The target is diphosphoinositol-polyphosphate diphosphatase from a flowering plant.

Target sequence: MKLDNSNSNSNGQVSLPAAADVSPPRNSDDADEAFVPPLNFAMVDNGIFRSGFPDSANFGFMKSLRLRSVICLCPEPYPEATAEFLNANGIRLYQFGIDGCKEPFVNIPNDKIREALKVVLDVRNHPVLIHCKRGKHRTGCLVGCIRRLQRWCLSSIFDEYQRFAGAKARVSDQRFIELFDISSLKHNPLIFSCSRK

Starting minibinder: SLFDRLLAGEASEAEEDRIFRELRDQDEGYDEVKRQIMRGAHRQFRRLGVSAPESIKIYLQISEVVNQPLSLRQLRRAFRRIRRRIRRR

A model of the two together, with the target as the first chain:
Amino acid sequence: MKLDNSNSNSNGQVSLPAAADVSPPRNSDDADEAFVPPLNFAMVDNGIFRSGFPDSANFGFMKSLRLRSVICLCPEPYPEATAEFLNANGIRLYQFGIDGCKEPFVNIPNDKIREALKVVLDVRNHPVLIHCKRGKHRTGCLVGCIRRLQRWCLSSIFDEYQRFAGAKARVSDQRFIELFDISSLKHNPLIFSCSRK
Amino acid sequence: SLFDRLLAGEASEAEEDRIFRELRDQDEGYDEVKRQIMRGAHRQFRRLGVSAPESIKIYLQISEVVNQPLSLRQLRRAFRRIRRRIRRR
Repeated sequence: MKLDNSNSNSNGQVSLPAAADVSPPRNSDDADEAFVPPLNFAMVDNGIFRSGFPDSANFGFMKSLRLRSVICLCPEPYPEATAEFLNANGIRLYQFGIDGCKEPFVNIPNDKIREALKVVLDVRNHPVLIHCKRGKHRTGCLVGCIRRLQRWCLSSIFDEYQRFAGAKARVSDQRFIELFDISSLKHNPLIFSCSRK
Repeated sequence: SLFDRLLAGEASEAEEDRIFRELRDQDEGYDEVKRQIMRGAHRQFRRLGVSAPESIKIYLQISEVVNQPLSLRQLRRAFRRIRRRIRRR
């Protein structure tokens, strides 16, 4: 008898199929798993993502995000394979290197965070990925400053910072976020919200 | 693997608790546990034919769960929802 025709085979798969086919180093079974997010990947806001340092296992995933830019907060020269991937996909790299020192030697330069904020607040750079090594401390400082500009309560900002830093949370990072001078950036058209207690 | 069983709903409660304690306590091994969960999810997406756009949304849901200091009970509930969403397709 028949078949009926109530199938809908359409939906949702149209835009991305070519973007999912990344490199063909398919010499092993591990190559079939090259579509995973980088460590500590998360969304900060619409068009703004955060993570640890991406590698080749993440390239297919990153391509699917349609990134226009990447902000790297590490000072080391960007790895050649990753820089080639960004360039081949039209993704602009902004590098504002901040040393990953341990307490008590932590020094987070205001000028580097301020320049990174100017990039992330410019919607022409979106979607943007912010990353450092693990996606915890330096990334957490920049995100915390974004939240200051969004007028979040400090307790909500520190709660978010601590969610990513976990047992590695640093008082110096939270003090940096609290003391960061946002006055030179206040005319940026951010929508008011106090999202947490 | 253990992470495959977690994402397929085939892990025992004791097996889940081992993973969830690592997530709750955020100690050494925490980053690797998060990485392995994402790899386990990827293998489920491939096995079940989950589309790339839906995979991204599920990865974001997983990231919300694993980056919070949730209790074991909260983690188990959250992973039940994640598994349900994976299988909805």

Every structure and binding effect described here is a computational prediction, not a measurement.

Arg35Glu/His42Tyr edits the binder's third helix, where Arg35 grazes target Leu39, and His42 lies against target Phe35 and Val36 while hydrogen-bonding to the backbone of Asp32. The variant is predicted to bind far worse, and no reliable complex emerges. Glutamate reverses a charge and tyrosine needs more room than histidine, so either could be responsible.

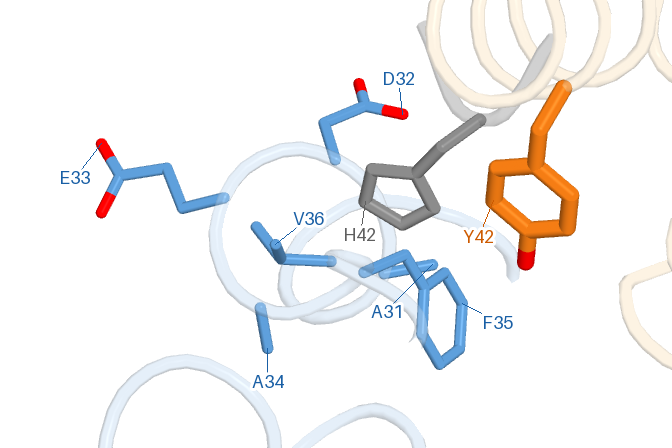
His42Tyr beside target residues Ala31 to Val36, with the old side chain in gray, the new one in orange and the target in blue. Here and below, any dashes link polar atoms that lie close in one sampled model; the text goes by what most predictions agree on, which may be fewer bonds.

Arg35Pro/Met38Leu changes the same arginine along with binder Met38, which rests on target Pro37. This pair underperforms badly in silico, again without a trustworthy placement on the target. Proline is the natural suspect because it breaks a helix's backbone hydrogen bonding, though the branched leucine may also fit poorly.

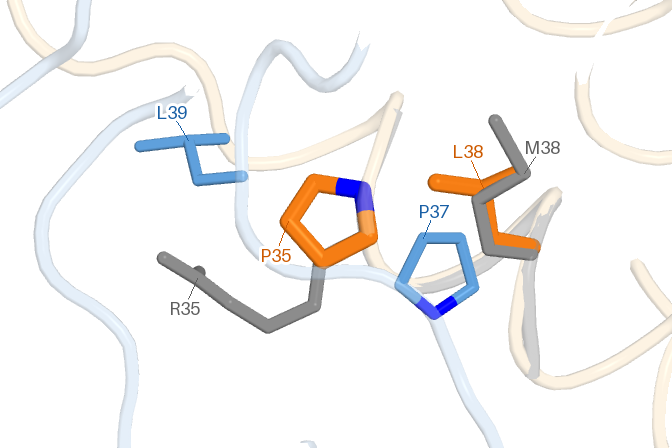
Arg35Pro/Met38Leu near target Pro37 and Leu39, with the variant overlaid on the starting pose.

Tyr30Leu/Leu60Pro replaces a binder tyrosine that just reaches target Arg163 and a fourth-helix leucine that sits against target Phe41 and Met43. The change is predicted to be strongly deleterious. Leu30 finds no lasting partner, and Pro60 meets target Phe41 and Ala42. The binder moves, losing its Asp31 salt bridge to target Lys136 and its Tyr59 hydrogen bond to the target Phe35 backbone. A proline-distorted helix could explain such distant losses.

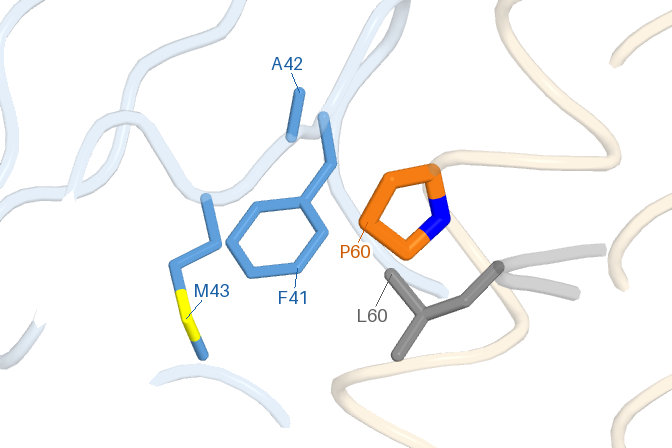
Leu60Pro with target Phe41, Ala42 and Met43.

Tyr30Arg/Ala52Lys revisits the tyrosine near target Arg163 and changes binder Ala52, which touches target Phe35 from the fourth helix. The variant is predicted to bind better and becomes the current lead. In an adjusted pose, Arg30 hydrogen-bonds to the backbone of target Arg163, while Lys52 keeps the Phe35 contact. Arginine's reach and lysine's long hydrocarbon stem may both help, but their contributions cannot be separated.

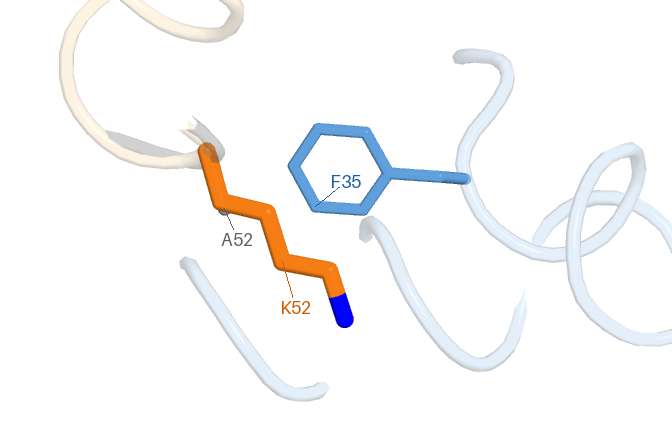
Ala52Lys beside target Phe35, with the old binder overlaid on the new pose.

Arg21Lys/Arg30Tyr swaps a second-helix arginine that has no consistent target contact and returns position 30, now bonded to the target Arg163 backbone, to tyrosine. It underperforms the current lead in silico. Tyr30 makes that backbone bond too and leans against Arg163, but the binder repositions and its Gln26 leaves target Gly166. The bond alone therefore seems insufficient to explain the lead's advantage, and the edit at 21 may also matter.

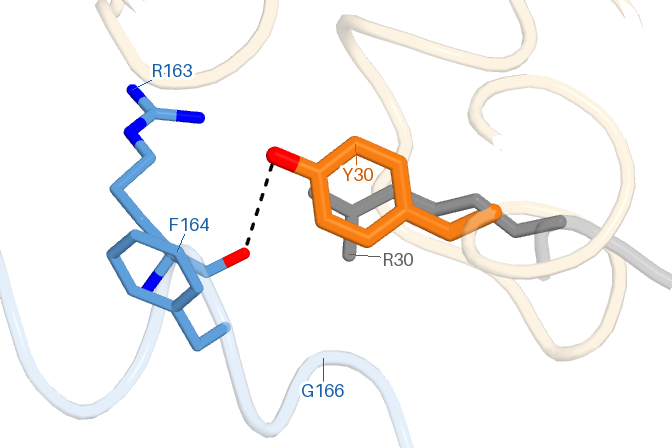
Arg30Tyr with target Arg163, Phe164 and Gly166.

Arg30Pro/His42Arg alters the binder's link to target Arg163 and the histidine lying against target Phe35 and Val36. Predicted binding is much worse. Arg42 keeps those neighbors and bonds to the target Asp32 backbone, but Pro30 makes no stable contact. As the binder shifts, its Gln26 parts from target Gly166 and its Ser55 from target Phe35. Proline probably unsettles the third helix, though the longer residue at 42 could contribute.

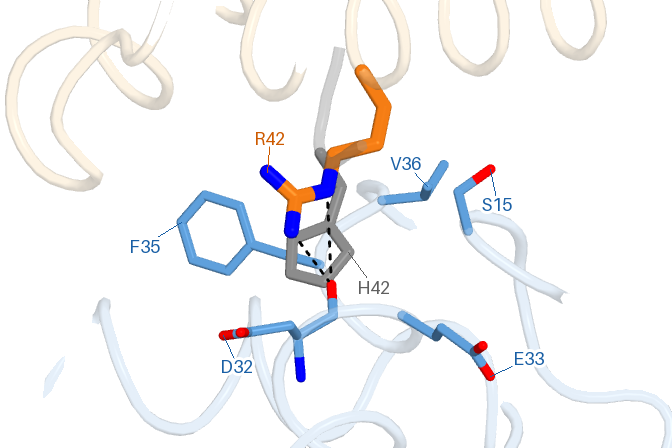
His42Arg with target Asp32, Glu33, Phe35 and Val36.

Arg21Asn/Ser63Asp pairs the non-contacting arginine with a fourth-helix serine that, in the current lead, hydrogen-bonds to the backbone of target Phe41. The variant underperforms by a wide margin in silico. Asn21 stays clear of the target, while Asp63 touches target Ala42 in an altered pose, without the serine's bond. Placing a carboxylate against this largely nonpolar patch is plausibly costly, although asparagine could also weaken its own helix.

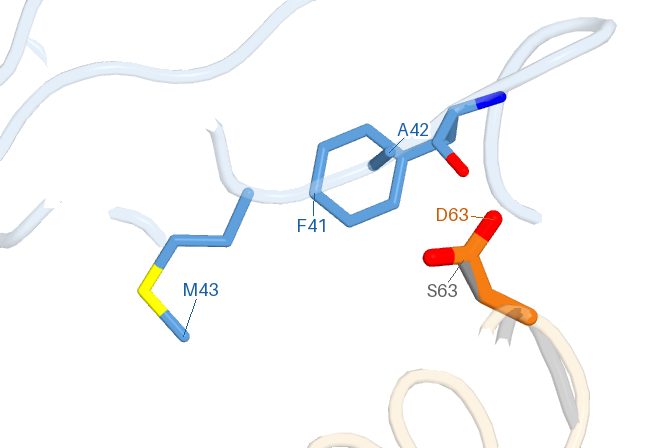
Ser63Asp near target Phe41, Ala42 and Met43, with the old binder overlaid on the new pose.

Arg35Gln/Ile56Thr changes an arginine that by now has no persistent partner and a fourth-helix isoleucine nestled among target Phe35, Phe61 and Ser64. The pair is predicted to be beneficial and joins Arg30 and Lys52 in the current lead. Gln35 hydrogen-bonds to the target Pro37 backbone, and Thr56 to target Ser64. The binder resettles, with its Leu60 trading target Met43 for Phe49 and its Ser63 resting on target Phe41 without the backbone bond. The new polar contacts may together outweigh the lost hydrophobic ones.

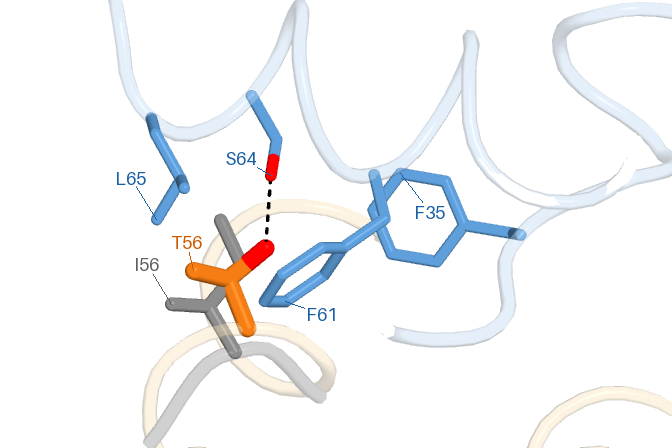
Ile56Thr with target Phe35, Phe61, Ser64 and Leu65.

Lys52Leu/Gln68Arg replaces the binder lysine on target Phe35 and a loop glutamine that skims target Arg163. The result is predicted to be neutral, so the current lead stays. Leu52 still touches Phe35, and Arg68 remains only marginally in contact. This suggests that position 52 can offer the ring a hydrocarbon surface with or without a positive charge.

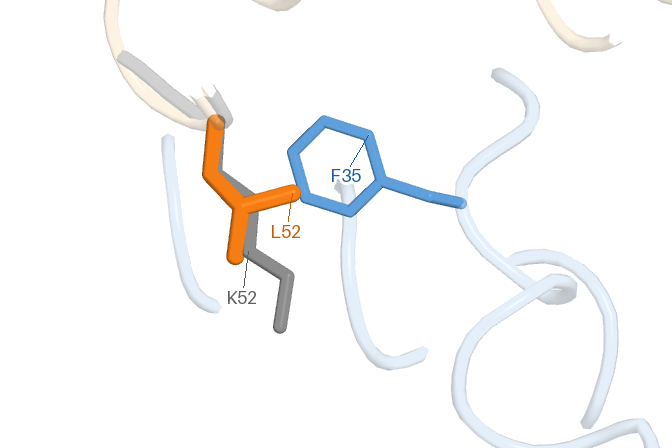
Lys52Leu beside target Phe35, with the old binder overlaid on the new pose.

Arg39Thr/Pro69Asp edits a third-helix arginine that brushes target Val36 and a loop proline that rests against target Arg163. In silico, it performs about as well as the current lead, which is kept. Thr39 makes fuller contact with Val36, whereas Asp69 hardly reaches Arg163 and forms no salt bridge. A small gain may offset a small loss, or both positions may matter little.

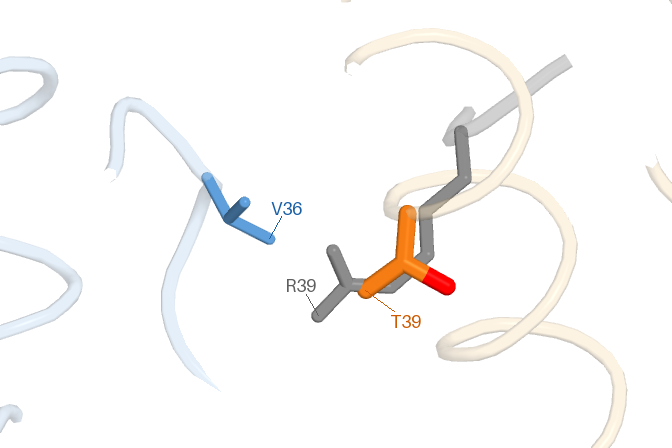
Arg39Thr beside target Val36.

Gln26Val/Tyr59Phe involves a binder loop residue that touches target Gly166 and bonds backbone to backbone with Ala167, plus a fourth-helix tyrosine set among target Phe35, Pro37 and Phe61, bonded to the Phe35 backbone. Predicted binding is essentially unchanged, and neither edit is retained. Val26 preserves the loop's contacts, as expected when the main chain makes the bond. Phe59 loses the hydrogen bond but keeps the ring contacts, which appear to matter more.

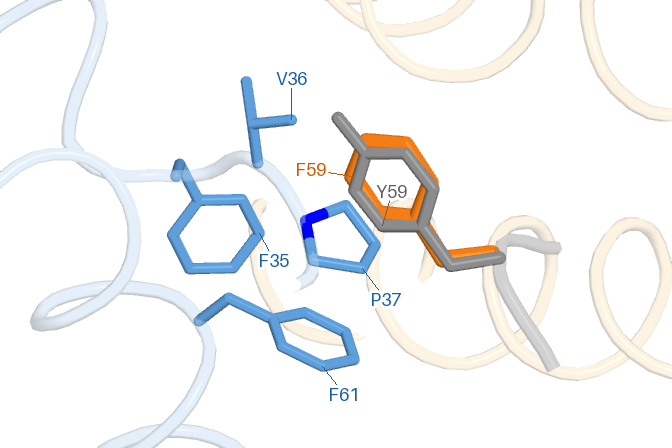
Tyr59Phe with target Phe35, Val36, Pro37 and Phe61.

His42Lys/Tyr59Lys changes that tyrosine and the binder histidine, which now lies along target Glu33, Phe35 and Val36 and also bonds to the Phe35 backbone. The variant is predicted to bind far worse, with no dependable bound arrangement. Flexible, charged chains are probably poor substitutes for flat rings around this hydrophobic part of the target loop, though neither edit is tested alone.

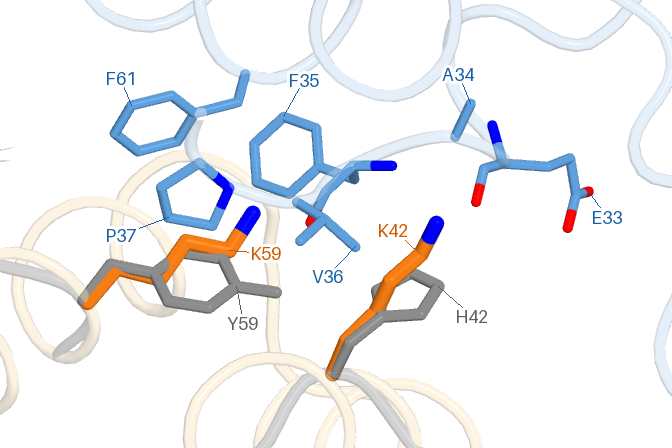
His42Lys/Tyr59Lys near target Glu33 to Pro37 and Phe61, with the variant overlaid on the current lead's pose.

Asp31Trp/Ser63Phe replaces the third-helix aspartate that forms salt bridges with target Arg134 and Lys136, and the serine next to target Phe41. The prediction is severely deleterious, leaving the binder without a credible docking position. Tryptophan cannot pair with those positive charges as aspartate does, and phenylalanine may be too large for the serine's space.

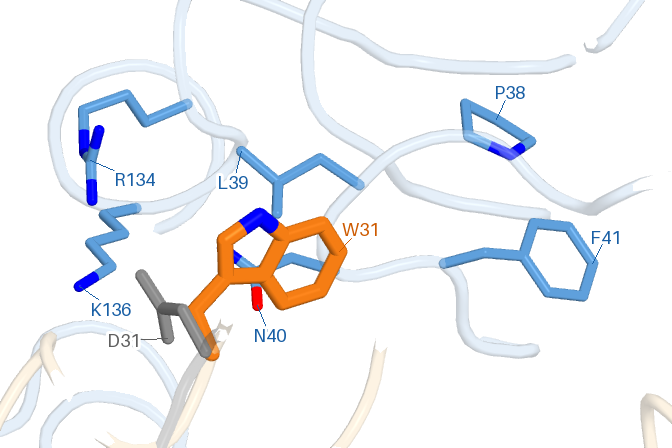
Asp31Trp near target Leu39, Asn40, Arg134 and Lys136, with the variant overlaid on the current lead's pose.

Met38Tyr/Tyr59Phe edits the binder methionine on target Pro37 and the tyrosine among target Phe35, Pro37 and Phe61. The combination is predicted to be neutral and is not carried forward. Tyr38 keeps the Pro37 contact and bonds to the target Phe41 backbone, while binder Gln35 gains contacts with target Leu39 and Asn40. Phe59 again holds its ring contacts without the hydrogen bond. The added interactions bring no evident net benefit.

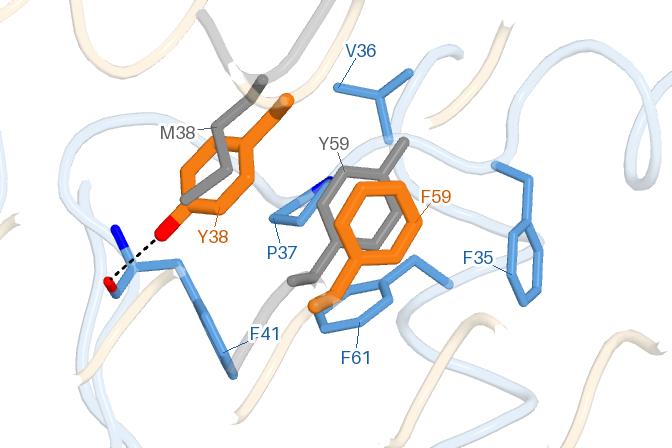
Met38Tyr/Tyr59Phe with target Phe35, Val36, Pro37, Phe41 and Phe61.

His42Tyr/Thr56Tyr changes the histidine bonded to the target Phe35 backbone and the threonine bonded to target Ser64. This variant is predicted to bind worse than the current lead. Tyr42 still covers target Phe35 and Val36 but bonds to the Glu33 backbone instead, and Tyr56 exchanges Ser64 for target Phe61 and Leu65. Binder Leu60 slips from target Phe49 back to Met43. Both rings find partners, but their bulk may disturb the lead's closer fit.

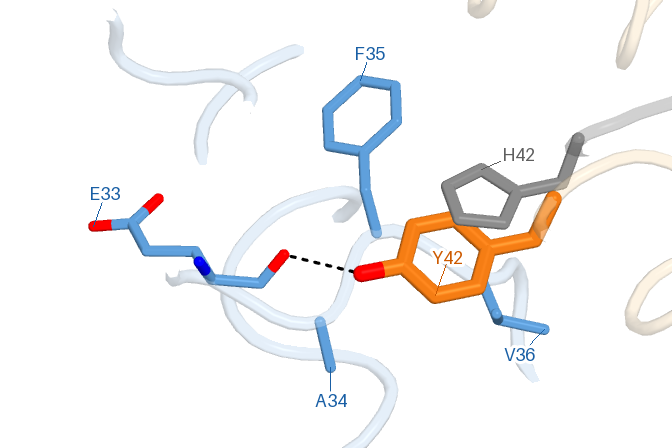
His42Tyr with target Glu33, Ala34, Phe35 and Val36.

The best design overall carries Tyr30Arg/Arg35Gln/Ala52Lys/Ile56Thr. It is predicted to bind far better than the starting design, with a confidently modelled interface.

Final sequence: SLFDRLLAGEASEAEEDRIFRELRDQDEGRDEVKQQIMRGAHRQFRRLGVSKPESTKIYLQISEVVNQPLSLRQLRRAFRRIRRRIRRR

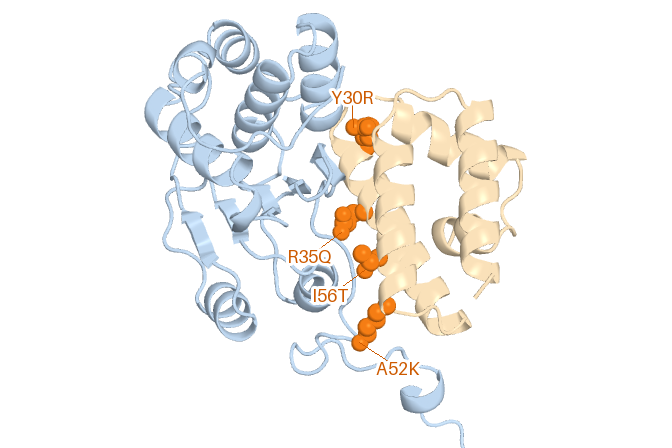
The final complex, with the target in pale blue, the binder in pale orange and side chains that differ from the start as orange spheres.

The predictions favor a binder whose third and fourth helices enclose the target loop around Phe35 and Pro37. That means an aromatic ring at binder position 59, tyrosine or phenylalanine, with methionine or tyrosine at 38 and lysine or leucine at 52. Histidine is the safest choice at 42, since every variant replacing it fares worse, though always alongside another edit. Binder Leu60 and a small, uncharged Ser63 cover target Phe41.

Around this core, the favored side chains are polar and matched to specific partners: binder Asp31 for target Arg134 and Lys136, Arg30 for the target Arg163 backbone, Gln35 for the target Pro37 backbone, and Thr56 for target Ser64. Binder positions 26, 39, 68 and 69 appear more forgiving. Because all edits come in pairs, individual preferences remain inferences, but the predictions argue against prolines in the contacting helices, lysines in place of the rings at 42 and 59, losing the acid at 31, and charge or bulk at 63.